Designing a minibinder against KdsD

The target is arabinose 5-phosphate isomerase KdsD from Burkholderiales.

Target sequence: MGRRLLTHVRDVMRRGVDVPQVAQDVSSVALMREMSAKGLGCSAVVNASGELVGIFTDGDLRRCVEAGVDLRSRTAQDVMHARPLTIKPDLLAVAAARMMEEHGITAVLVADDNQRLQGVVHIRDLMRAKVI

Starting binder sequence: DDFEEILEILDEFFQTIKRQGPRDRREIKRAIEEAIQKLERLKERLRRRRRRRGNDSDDDEEEIRFAERLIDILQDLRRRLQ

Folding the sequences together gives this model.
Amino acid sequence: MGRRLLTHVRDVMRRGVDVPQVAQDVSSVALMREMSAKGLGCSAVVNASGELVGIFTDGDLRRCVEAGVDLRSRTAQDVMHARPLTIKPDLLAVAAARMMEEHGITAVLVADDNQRLQGVVHIRDLMRAKVI
Amino acid sequence: DDFEEILEILDEFFQTIKRQGPRDRREIKRAIEEAIQKLERLKERLRRRRRRRGNDSDDDEEEIRFAERLIDILQDLRRRLQ
């Protein structure tokens, strides 16, 4: 079985409209809609400058429900996890796989040196590209 | 919209628990079961609507997935209450 050890993150990542993302000031309703529409179990949160400022995941949703958080009265900024884990687009795709394993996650946001959201890599993308 | 209705069901569950207090495990379990039942009925309504509308009902599928996720969470919570 061959693995593609020289594939880079940018070669397998989802881009543009396929990246789950919302502005930090949108309602939790809009956040839930974006997460459901993209189907990756997460959404990036960006500020007005387009910088990545957070992430919201299915695990975060579970924690909100268990804590009794009133999601209807909250914004993405209110519920997000700040300082999301990211990977650079020029790293090898196997580094994304390792990061997923180490942190027990199935998707990793891709950001550049200026904290600009570039994409997202899901474990299915790595499998499709035969990275794993 | 249906996402707002889903969150409203969840909010009703939280309001019931807060009003009654956390002392009666039976009341908490009943509130969870009621919330699950409402979400299941909403999900079935969306499934029937999607079948009538065919592929044009991508929005319904998204709402169904969200309702399913919340049902999973509530079922897990109920299991921990025994």

All structures and outcomes here are computed predictions rather than measurements, and real binding may differ.

1. Problem: The binder's Arg69, on helix 3, rests against target Asp58. With R69Q, does the binder hold on any differently? Solution: Yes, it is predicted to lose some hold. Gln69 hydrogen-bonds to Asp58 and meets target Leu61, which binder Leu70 no longer touches. Giving up a positive charge beside an aspartate probably outweighs the new contacts.

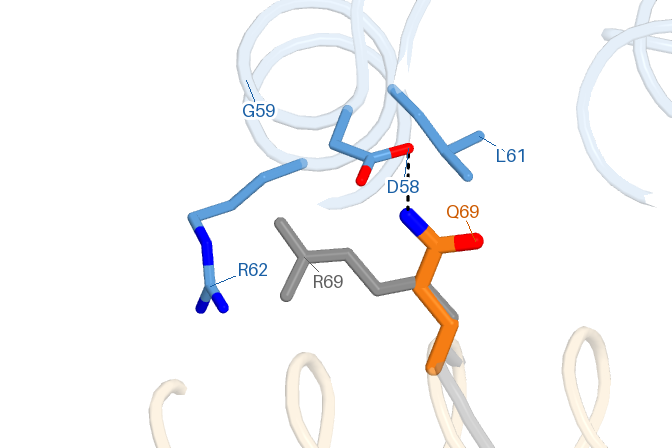
R69Q, with the old side chain gray, the new one orange, and target Asp58, Gly59, Leu61 and Arg62 blue. Dashes in these pictures mark polar contacts in a single prediction; some don't hold up in repeat predictions, and the text doesn't count them.

2. Problem: Binder Leu70, on helix 3, touches target Leu61. Does L70M give the target a stronger partner than the incumbent, still the starting design? Solution: No, a weaker one is predicted. Met70 keeps that contact, but binder Leu7 leaves target Val29. Flexible methionine may brace the helices less well.

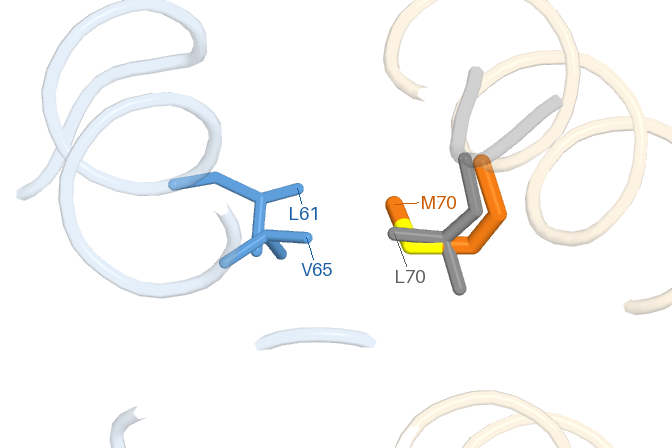
L70M beside target Leu61 and Val65.

3. Problem: What consequence does R69K have, replacing the binder arginine that lies against target Asp58? Solution: Predicted binding strengthens, and this design becomes the incumbent. Lys69 forms a salt bridge with Asp58 and reaches target Leu61. Lysine apparently places its charge better than arginine, while glutamine has none to offer.

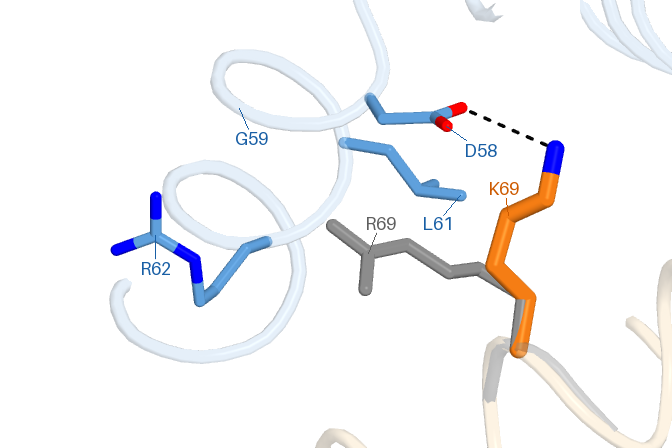
R69K with target Asp58, Gly59, Leu61 and Arg62.

4. Problem: Binder Leu7, on helix 1, nestles against target Val29, Leu71 and Arg72. Should we expect L7E to boost binding? Solution: No, expect a steep decline. The variant cannot be placed reliably on the target, so its contacts are unknown. Burying a carboxylate in a largely nonpolar patch is the likely cost.

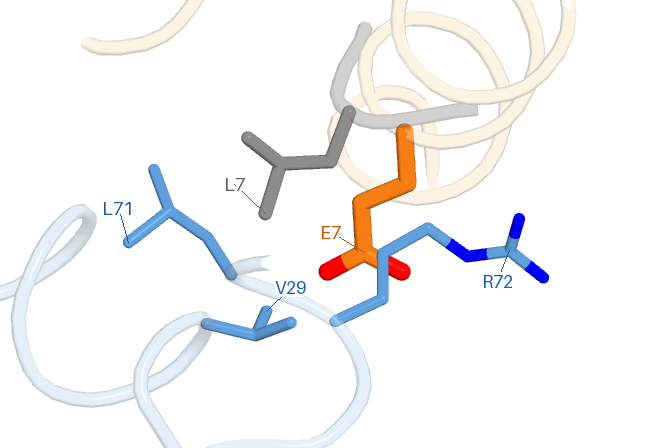
L7E, overlaid on the earlier design's pose, with target Val29, Leu71 and Arg72.

5. Problem: Binder Arg65, on helix 3, hydrogen-bonds to the backbone of target Ser36. What is the verdict on R65D? Solution: It is predicted to be beneficial and joins R69K in the incumbent. Asp65 both hydrogen-bonds to Ser36 and sits against it. Binder Glu62 gains a backbone hydrogen bond with that serine, binder Glu63 pairs with target Arg33, and binder Phe3 trades Ser36 for target Val29. The shorter side chain may let this region settle closer.

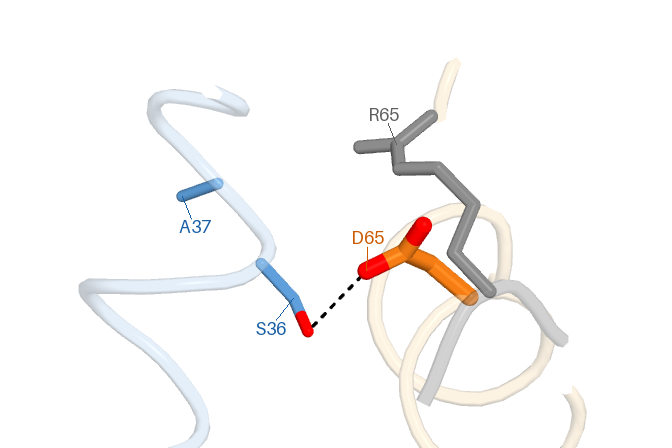
R65D beside target Ser36 and Ala37.

6. Problem: Binder Phe3, on helix 1, covers target Val29, Met32 and Arg33. If we swap in F3W, does the grip change? Solution: Not really; the modelled hold is similar, and the incumbent stays. Trp3 covers the same residues while some contacts elsewhere lapse, so the larger ring seems to add nothing useful.

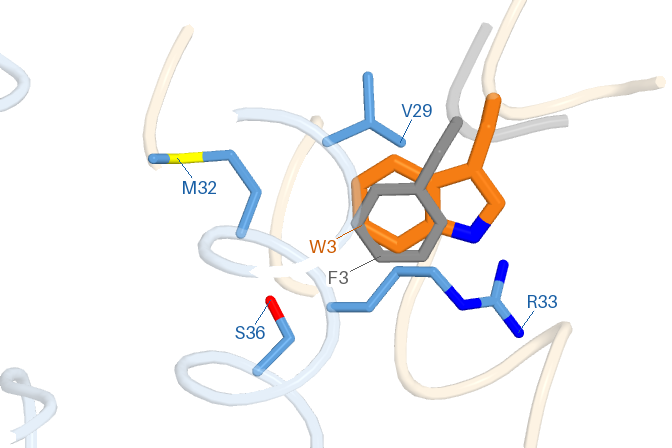
F3W with target Val29, Met32, Arg33 and Ser36.

7. Problem: Binder Phe66, on helix 3, contacts target Met32 and Leu61. Does F66L make a stronger partner? Solution: No, an equivalent one is predicted, and Phe66 stays. Leu66 only grazes target Met32, Ser36 and Leu61, but binder Leu7 now reaches Met32, perhaps compensating.

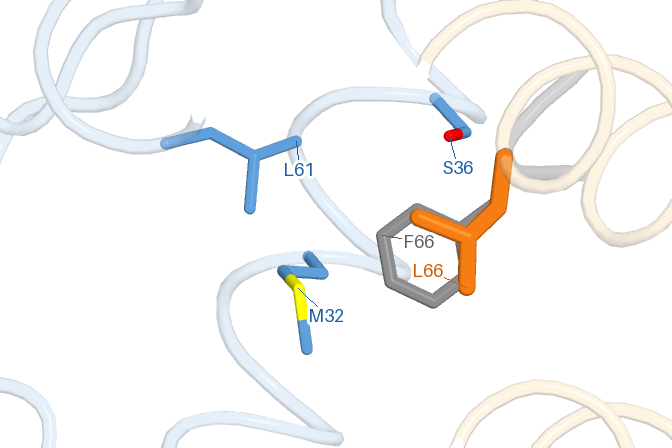
F66L near target Met32, Ser36 and Leu61.

8. Problem: Binder Glu4, on helix 1, forms a salt bridge with target Arg72. What does E4K do to binding? Solution: Computed binding is essentially unchanged, and the substitution is not kept. Lys4 finds no lasting partner, suggesting that the bridge contributes little, as is common for solvent-exposed charge pairs.

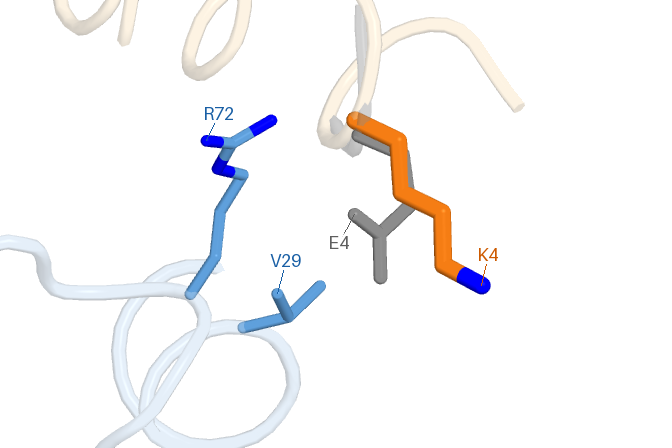
E4K with target Val29 and Arg72.

9. Problem: Binder Glu62, on helix 3, lies against target Ser36 and Ala37, with a backbone hydrogen bond to the serine. Is E62W likely to boost binding? Solution: No, a decline is expected. Trp62 abandons both for target Arg33, which loses its salt bridge with binder Glu63. The bulky ring probably fits poorly beside the serine.

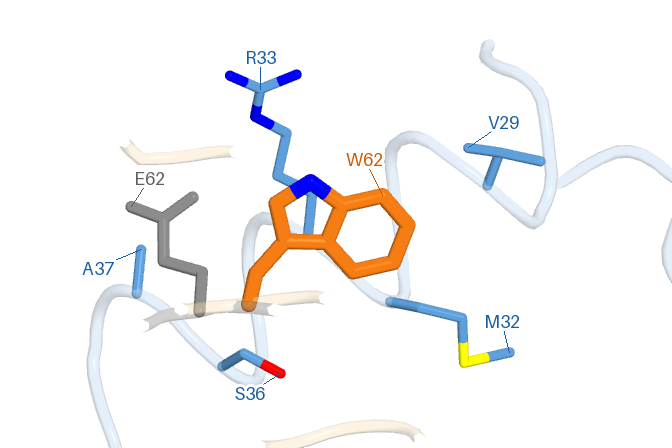
E62W with target Val29, Met32, Arg33, Ser36 and Ala37.

10. Problem: What is the verdict on F3A, which removes the binder ring lying over target Val29, Met32 and Arg33? Solution: Detrimental, by prediction. Ala3 merely brushes Val29 and Arg33. Since tryptophan is tolerated, this position appears to need a large nonpolar surface.

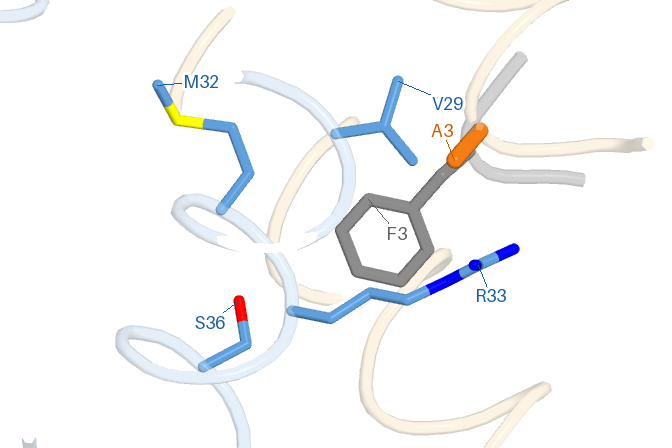
F3A near target Val29, Met32, Arg33 and Ser36.

11. Problem: Binder Phe66 spans target Met32 and Leu61. Does F66V alter the hold? Solution: Yes, the predicted hold loosens. Val66 retains only Met32, and binder Leu70 also loses Leu61. Valine is probably too short for this site, and new salt bridges from binder Asp59 and Glu62 to target Arg33 do not make up the difference.

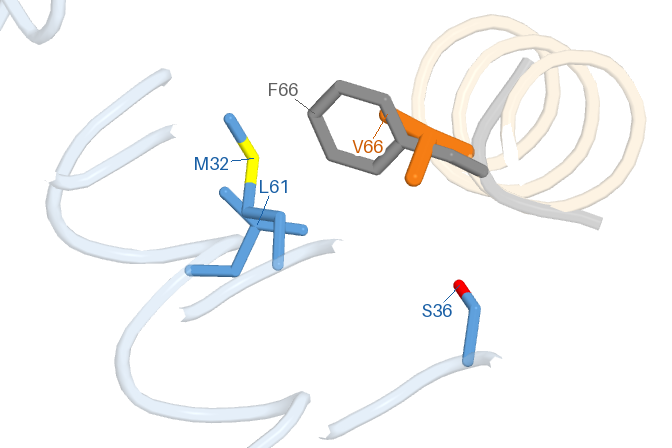
F66V with target Met32, Ser36 and Leu61.

12. Problem: F66Y adds a hydroxyl to the same binder ring, next to target Met32 and Leu61. Does the target get a stronger partner? Solution: No, a far weaker one is predicted. Tyr66 keeps both contacts, though binder Leu7 shifts from target Leu71 to Met32, which binder Phe3 loses. The contacts hardly explain so large a drop; burying the polar hydroxyl may be responsible.

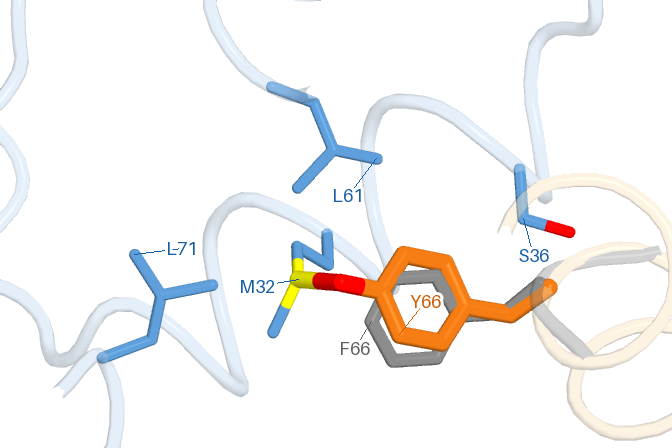
F66Y among target Met32, Ser36, Leu61 and Leu71.

13. Problem: Binder Leu77, on helix 3, touches target Glu66. What consequence does L77A have? Solution: Modelled binding becomes much weaker. Ala77 has no persistent target contact, and binder Leu70 loses target Leu61. These modest losses leave the size of the effect unexplained; Leu77 may also support the binder's own fold.

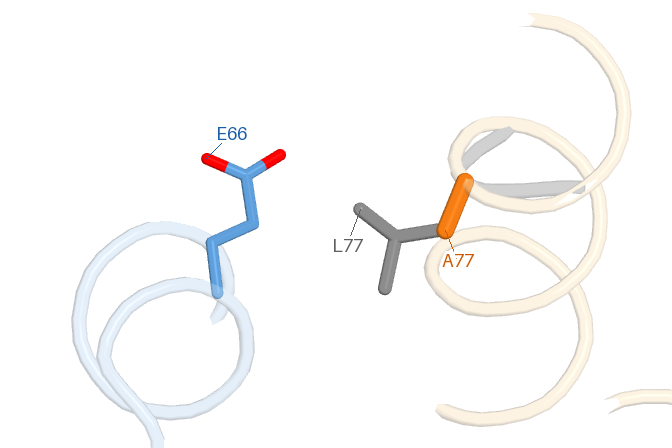
L77A with target Glu66.

14. Problem: Binder Glu8, on helix 1, only skims target Arg72. Should we expect a boost from E8L? Solution: No, expect about the same binding, so the incumbent stands. Leu8 leans on Arg72, but that arginine loses its salt bridge with binder Asp11, possibly an even trade.

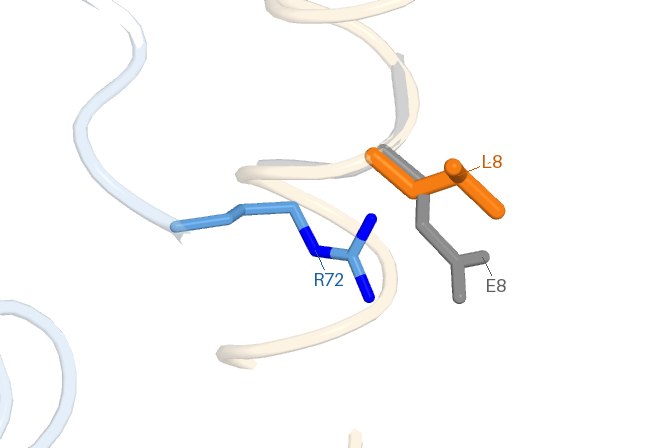
E8L beside target Arg72.

15. Problem: Binder Asp11, on helix 1, pairs with target Arg72 but also sits near the negative charge of target Asp70. What is the verdict on D11A? Solution: It is computed to be beneficial and enters the incumbent. Ala11 makes only glancing contact with either residue. Binder Phe14 gains target Val69 and binder Glu62 bridges to target Arg33, while binder Leu77 leaves target Glu66. Relief from repulsion probably outweighs the lost salt bridge.

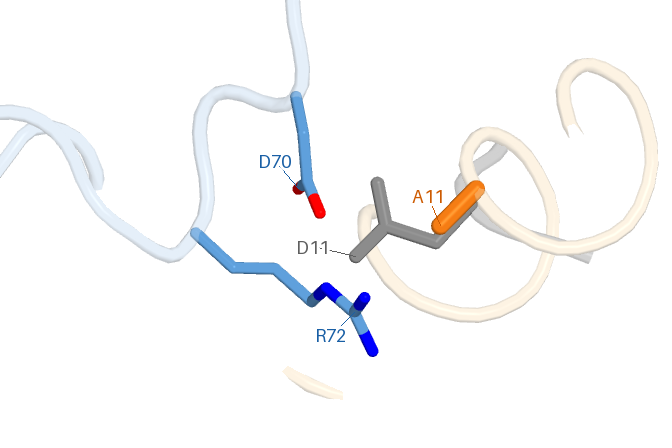
D11A with target Asp70 and Arg72.

16. Problem: Binder Leu7 now rests on target Leu71 and Arg72. With L7F, does the binder hold on differently? Solution: Yes, its predicted hold is far weaker. Phe7 keeps both contacts and adds target Val29 and Met32, while binder Glu63 loses its bridge to target Arg33. The contacts alone do not explain this; the ring may crowd a space suited to leucine.

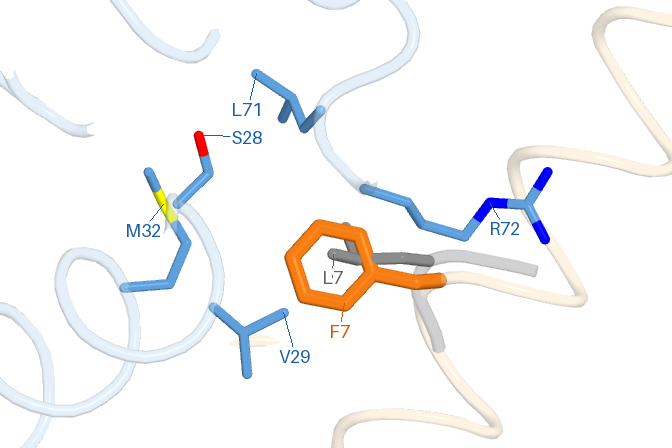
L7F among target Ser28, Val29, Met32, Leu71 and Arg72.

The best design carries R69K, R65D and D11A. It is predicted to bind far better than the starting design, with a confidently modelled interface.

Final binder sequence: DDFEEILEILAEFFQTIKRQGPRDRREIKRAIEEAIQKLERLKERLRRRRRRRGNDSDDDEEEIDFAEKLIDILQDLRRRLQ

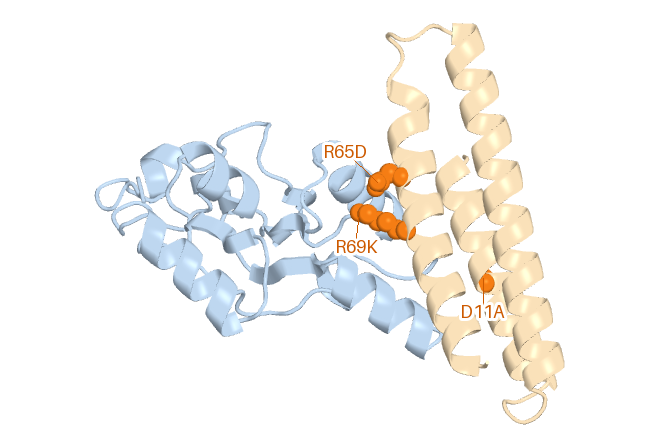
The final complex, with the target pale blue, the binder pale orange, and the side chains from D11A, R65D and R69K as orange spheres.

The predictions favor a nonpolar face on binder helices 1 and 3, covering target Val29, Met32, Leu61, Val65 and Leu71. On the binder, that means a large aromatic at 3, leucine at 7, 70 and 77, and phenylalanine or leucine at 66. Binder Leu10, Phe14 and Ile73 also meet target Val65, though they are untested.

Around this face, the predictions favor binder Lys69 opposite target Asp58, binder Glu62 and Asp65 beside target Ser36, and a small neutral residue at binder position 11, near target Asp70. Binder positions 4 and 8 appear tolerant. The binder substitutions they disfavor are glutamate or phenylalanine at 7, alanine at 3 or 77, tryptophan at 62, valine or tyrosine at 66, glutamine at 69 and methionine at 70.